Target, a glyoxalase-like domain-containing protein from Pseudomonadota: MYKGFKALVFATVFFATLFSNATQSKDVKMSGPAQNGVLIYSSNLPHLAEFYEQLFGMRVTRETQDFISLDRDGFNLIIHVPPFDIPQDSFSPIKLFLSVENMEATREKAVNLGGKAFDGEWANPIFKVSNIADREGNHIQIREFKNPNKGL

Starting design, a minibinder of 89 residues: QNFFRFAGFGGMTLPEFDPYEYLQDLLEVLQSLDWESLSDELREKLKKYEKKLEDILDEIRKKGKFPSEEELEKMVDFEDFFKLLEEAA

Predicted starting complex, target first:
Amino acid sequence: MYKGFKALVFATVFFATLFSNATQSKDVKMSGPAQNGVLIYSSNLPHLAEFYEQLFGMRVTRETQDFISLDRDGFNLIIHVPPFDIPQDSFSPIKLFLSVENMEATREKAVNLGGKAFDGEWANPIFKVSNIADREGNHIQIREFKNPNKGL
Amino acid sequence: QNFFRFAGFGGMTLPEFDPYEYLQDLLEVLQSLDWESLSDELREKLKKYEKKLEDILDEIRKKGKFPSEEELEKMVDFEDFFKLLEEAA
């Protein structure tokens, strides 16, 4: 009568259930702003984000009209609308950002290592910022969090 | 001003204040909030600031002109905004 049909349905459901249980997500979201990563400017945020999702398995963590943030194992990528139009025959520089325990000490050491510490320091309630360059002039934003334990 | 070109020229000069970077970091801070946990009043106030920051960034992109720190402080009540951010964080 319907015994073979019901047995097939049970086997299919059982197989699908096993796959579903085996693919349990391990989403670990860091609270607060990103500690370490890179910023890339883009005129087409969703299109560029899809590349990193598809190729490297990065996961979109935030999406706004101004930027898309992705994460992979605590490394952050921020894809942001640029301040200027990017020339079509050019490429956007990638800007590194790193958290530090002490901004002034880091700036001093950067200069001692043959880099540069640029003038200017900014702050918000969560972290303060300044910019350095490495030995080859690549720019790095450094972030000193005002409360390293807050929002962890 | 071509910030990308400037930054990529092997240790070239940076302006002492970069309003675009400053507002970028503030938008990231806003997006890091647990919006679902905020009171309706606090959420509404912070969303108004978020919109204002987005509008300023859009004006920079559209006009190609960066406001000074003094000009930015006239556009945004940072004392009030930062008090709300501290409350929300």

The site is a set of target strands carrying Y41, H80, K95, Q141 and R143, bordered by loops around D66, P83 and W122. Binder helix 2 lies across it, with helices 1, 3 and 5 touching the edges. All structures and effects here are computed, and none is confirmed by experiment. Residues belong to the binder unless assigned to the target.

The first design is F4I+R5I, at two helix 1 positions without steady target contact. The model says the interface is about as strong as before. I5 reaches target F84 to no evident benefit, and the starting design stays.

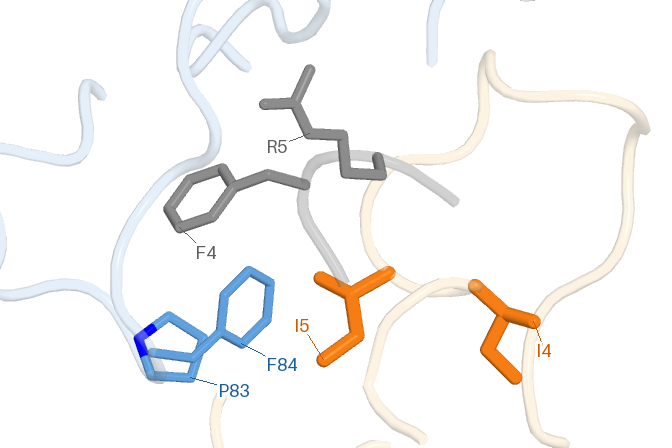
F4I+R5I near target P83 and F84, with the old binder laid onto the new pose, old side chains gray, new ones orange and target residues blue. Each close-up shows one of several predicted models, with close polar atoms joined by dashes; only those that persist from model to model count as bonds in the text.

Next is Y20F+L27A+R61H. Y20 rests on target H80, P82 and P83 and hydrogen-bonds to the backbone there, L27 touches target D66, and R61 forms a salt bridge with it. The predicted outcome is no real change in binding, and the mutations are dropped. F20 keeps the ring packing, A27 makes little contact, and H61 hydrogen-bonds to target P82 and D85. New contacts may offset the lost ones.

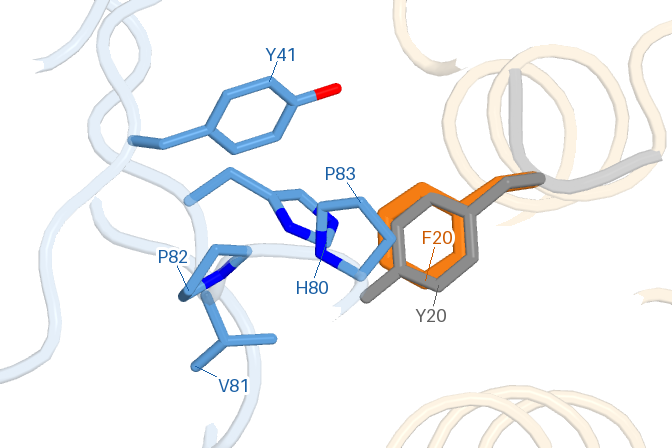
Y20F with target Y41, H80, V81, P82 and P83.

A7P+F17Y+Y20V changes the non-contacting A7, F17 against target W122, and Y20 again. Should it be adopted, the target is expected to be held more weakly. The prediction yields no reliable pose to inspect, though proline and valine are both poor helix formers.

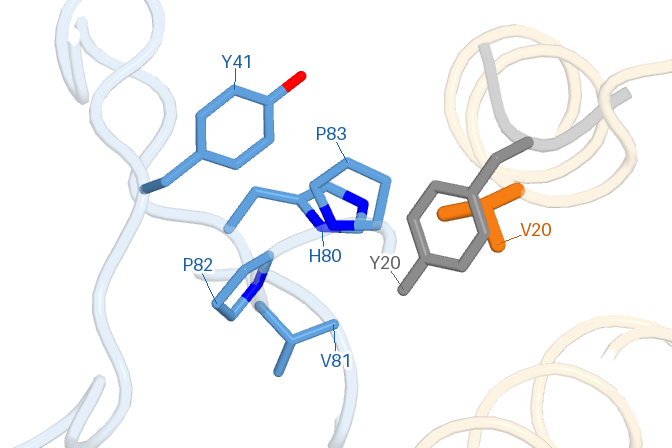
Y20V with target Y41, H80, V81, P82 and P83.

In R5E+P19Q+L85I, only L85 starts with a steady contact, against target P125. The variant is predicted to enhance affinity and becomes the best design so far. The binder shifts, I85 covers target P125 and I126, and Q19 grazes target W122. Wider hydrophobic contact or removing a proline from helix 2 could explain the gain.

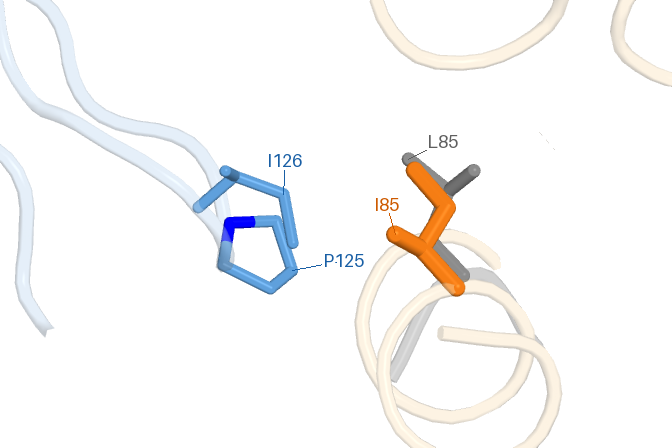
L85I with target P125 and I126.

S32D+E54N+F66G alters S32 against target G32 and P33, E54 near the like-charged target D66, and F66 at the edge of target P83. Following these mutations, the target is predicted to be bound worse than by the best design so far. D32 gains a salt bridge with target R62, but G66 makes no steady contact, and the shifted binder loses packing from F3, A7 and L14. The added charge pair apparently cannot compensate.

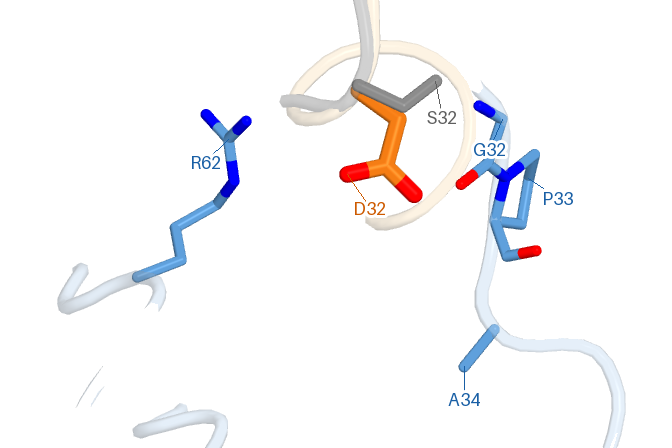
S32D with target G32, P33, A34 and R62.

Y20L+E21Q changes neighbors in helix 2. Y20 lies on the target's P82 and P83, while E21 pairs with target K95 and hydrogen-bonds to target Y41 and Q141. The model says the interface weakens. The pose moves, L20 has no steady contact, and Q21 hydrogen-bonds to target K95 without a salt bridge. Losing either the ring or the charge could be responsible.

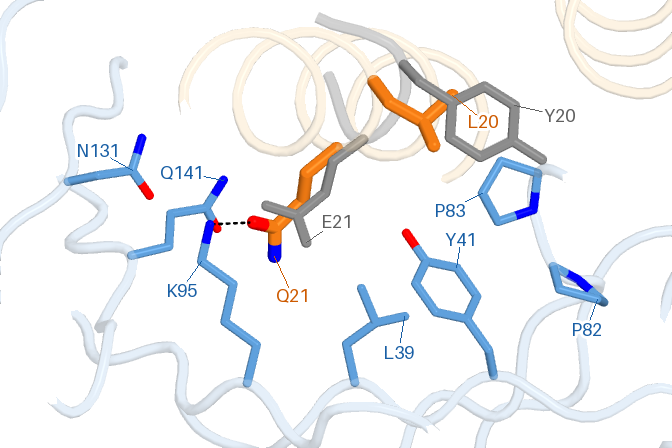
Y20L+E21Q with target Y41, P82, P83, K95 and Q141.

P15L+L27I+F82H replaces the non-contacting P15, L27 against target D66, and F82 across target A123, N124 and P125. The computed outcome is a loss of binding. In a shifted pose, L15 brushes target W122, I27 loses contact, and H82 retains only target P125. The smaller, more polar ring may cover this loop less well.

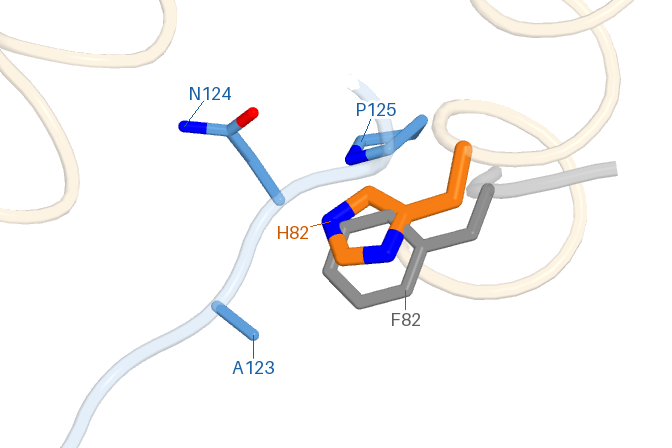
F82H with target A123, N124 and P125.

In F3T+A7V+Y22I, F3 starts against target P93 and A7 against target F84. Y22 lies on target W122 and hydrogen-bonds to the backbone of target A123. With these mutations, the target is expected to be held far more weakly. The binder moves, T3 and V7 lose contact, and I22 keeps only target W122. Isoleucine lacks tyrosine's reach and hydroxyl, which may add to the losses in helix 1.

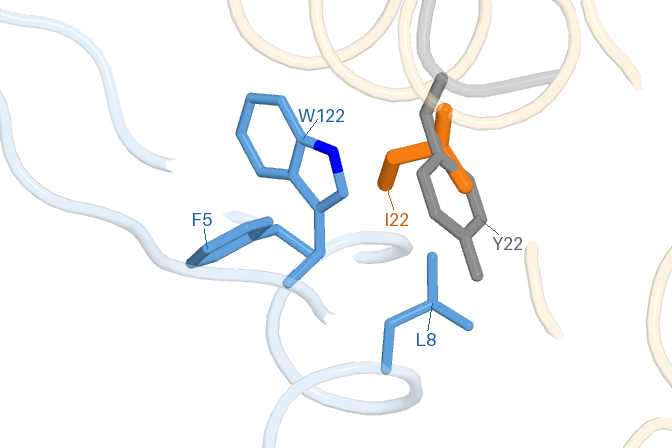
Y22I with target F5, L8 and W122, the old binder laid onto the new pose.

L14E+E21T+S32I changes L14 on target F118 and H139, E21 in its salt bridge with target K95, and S32 on target G32 and P33. The variant is predicted to lower affinity sharply. E14 adds a hydrogen bond to target H139 and I32 reaches target R62, but T21 only grazes its surroundings. Threonine is short and neutral, so the lost polar network is a plausible cause.

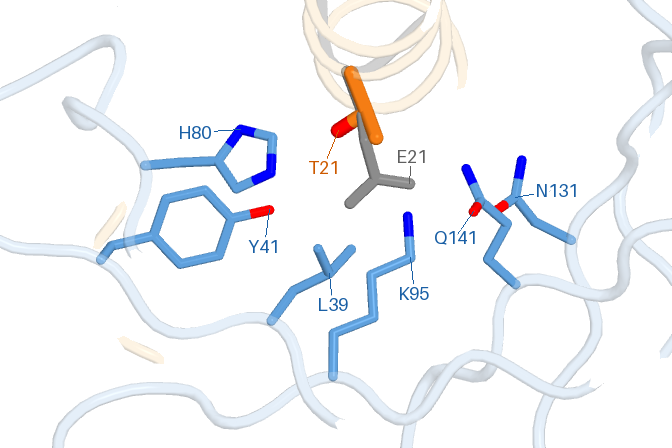
E21T with target L39, Y41, K95 and Q141.

F9V+D18N alters F9, which has no steady contact, and D18, which rests on target W122 and hydrogen-bonds to target N131. The target is predicted to be bound far better than by the best design so far, and both mutations are carried forward. N18 hydrogen-bonds to target K95. V9 makes no steady contact, although F4 now meets target P93 and I94. A neutral amide may fit better beside the acidic E21, but helix 1 repacking could also contribute.

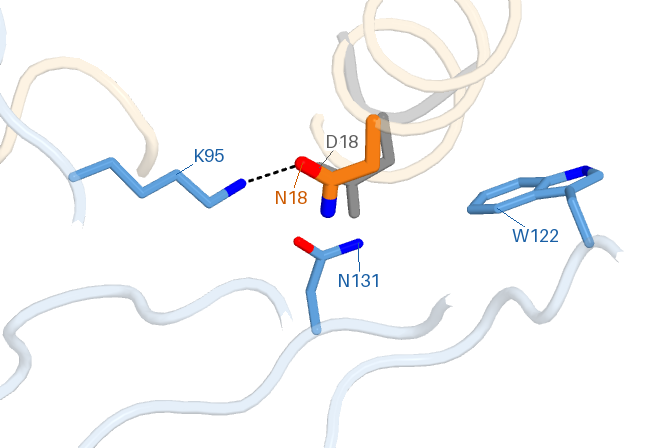
D18N with target K95, W122 and N131.

In N2K+Q24Y+S32Q, N2 starts with a hydrogen bond to the backbone of target G137. Q24 bonds to target H80 and the backbone of target D66 and V81, and S32 touches target G32 and P33. The model says the interface weakens greatly. The pose shifts, K2 loses contact, and Q32 keeps the same partners. Y24 packs without those hydrogen bonds, suggesting that a bulky ring cannot replace the amide.

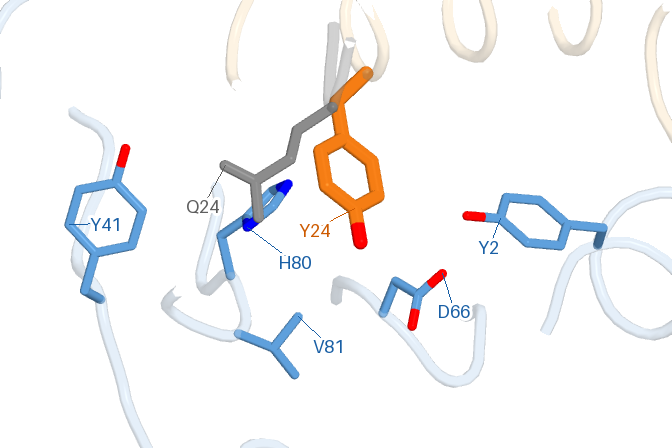
Q24Y with target Y41, D66, H80 and V81.

L14E+G64A revisits L14, on target F118 and H139, along with a loop glycine that skims target P83. The predicted outcome is a large loss of binding. The binder shifts, E14 keeps only target F118, and A64 has no steady contact. Both designs containing L14E fare poorly, hinting that this patch prefers a hydrophobic side chain, though neither isolates it.

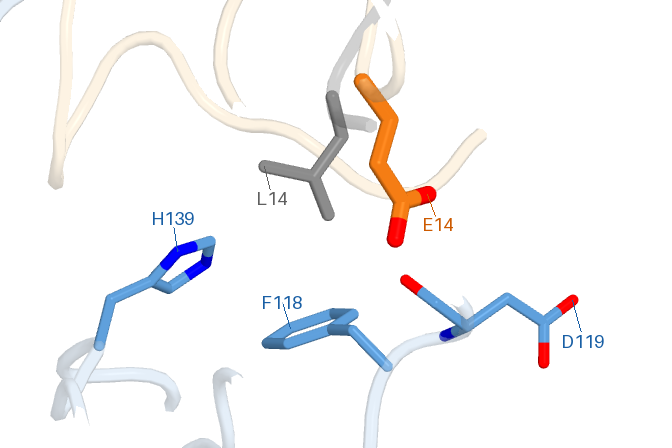
L14E with target F118, D119 and H139.

L57I+A89I changes L57 against target D66 and the terminal A89, just within reach of target I126. Should it be adopted, the target is expected to be held much more weakly. I89 now rests on target I126, but I57 loses contact, and Y22 and Q24 each lose a hydrogen bond. Branching near the backbone at 57 may disturb the seating of helix 2.

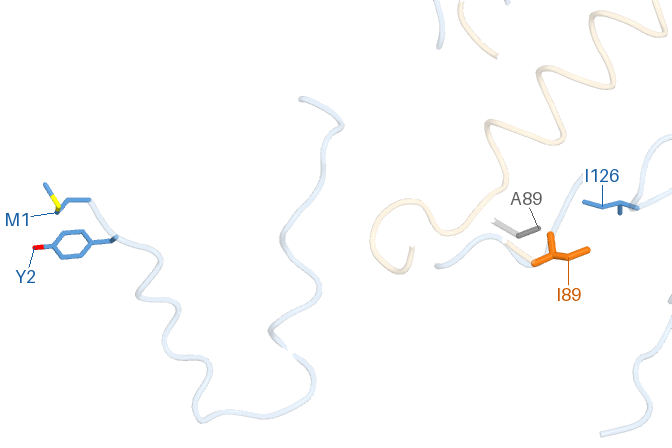
A89I with target M1, Y2 and I126.

In E28I+L57H+E86R, E28 starts with a salt bridge to target R143 and a hydrogen bond to the backbone of target A34. L57 touches target D66, and E86 touches target P125. The variant is modelled as strongly affinity-lowering. In the shifted pose, I28 meets only target I78, H57 makes faint contact, and R86 stays on target P125. Leaving the target's arginine without this acidic partner is a likely cost.

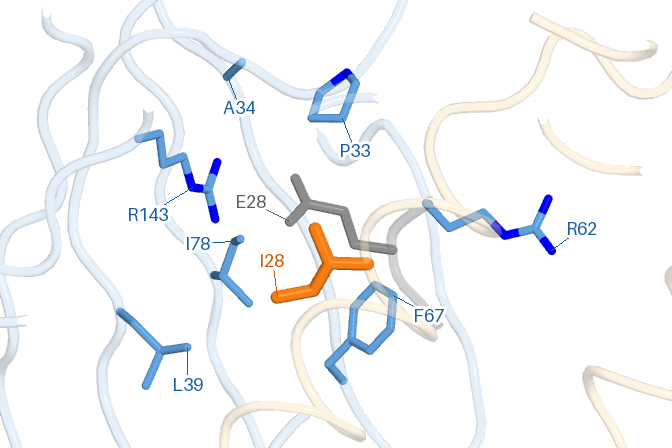
E28I with target P33, A34, I78 and R143.

Q1N+P15K+L27I changes the non-contacting Q1, P15 at the fringe of target D119 and W122, and L27 on target D66 and F67. The target is predicted to be bound better than by the best design so far, and all three mutations are kept. N1 stays free and I27 keeps the same partners. K15 lies along target G120 and W122 and forms a salt bridge with target D119, the likeliest source of the gain.

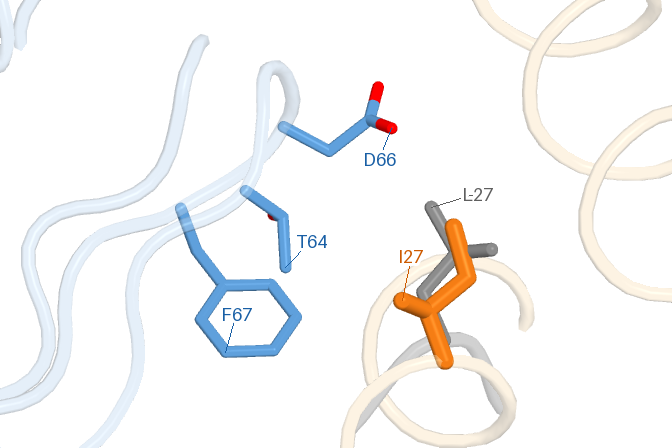
L27I with target T64, D66 and F67.

E54Q+R61M removes two charges near target D66, where E54 is a like charge and R61 forms a salt bridge. The model says the interface becomes much weaker. Q54 hydrogen-bonds to target D66 and M61 still touches target V81 and P83, but the bridge disappears, as do hydrogen bonds from Y20 and Q24. The earlier design with H61 held level, so polar contact here may matter more than charge itself.

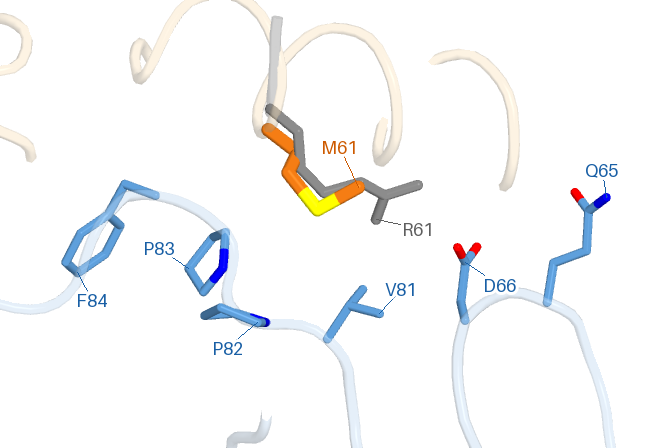
R61M with target Q65, D66, V81 and P83.

Y22N+Q31D alters Y22, which packs against target W122 and V129 and hydrogen-bonds to target A123 and N124, and Q31, on target R62 and T64. The computed outcome is a large loss of binding. D31 pairs with target R62, but N22 keeps only target W122, and K15 loses its salt bridge. As with isoleucine, a shorter side chain at 22 seems unable to span this loop.

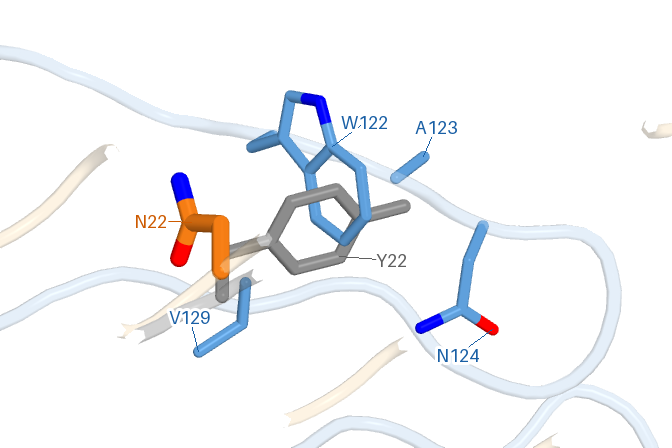
Y22N with target W122, A123, N124 and V129.

The best design overall carries Q1N+R5E+F9V+P15K+D18N+P19Q+L27I+L85I and is predicted to bind far better than the start, with a confidently modelled interface: NNFFEFAGVGGMTLKEFNQYEYLQDLIEVLQSLDWESLSDELREKLKKYEKKLEDILDEIRKKGKFPSEEELEKMVDFEDFFKLIEEAA

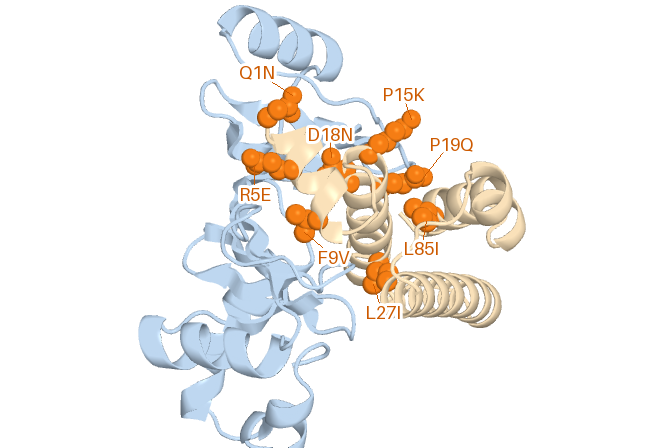
The final complex, with the target pale blue, the binder pale orange and side chains that differ from the start as orange spheres.

The predictions favor a binder whose helix 2 carries the interface, although grouped mutations leave each position's role an inference. They favor acids at 21, 25 and 28 facing target K95 and R143, amides at 18 and 24 for hydrogen bonding, and lysine at 15 beside target D119. An aromatic ring at 20 suits target P82 and P83, tyrosine at 22 suits the target's W122 loop, and leucine at 14 suits target F118. Around this helix, they favor L57 and R61 at target D66, with F82 and I85 over target P125. They argue against shortening the aromatics, removing the central acids, putting an acid at 14, or giving up established contacts for an extra salt bridge to target R62.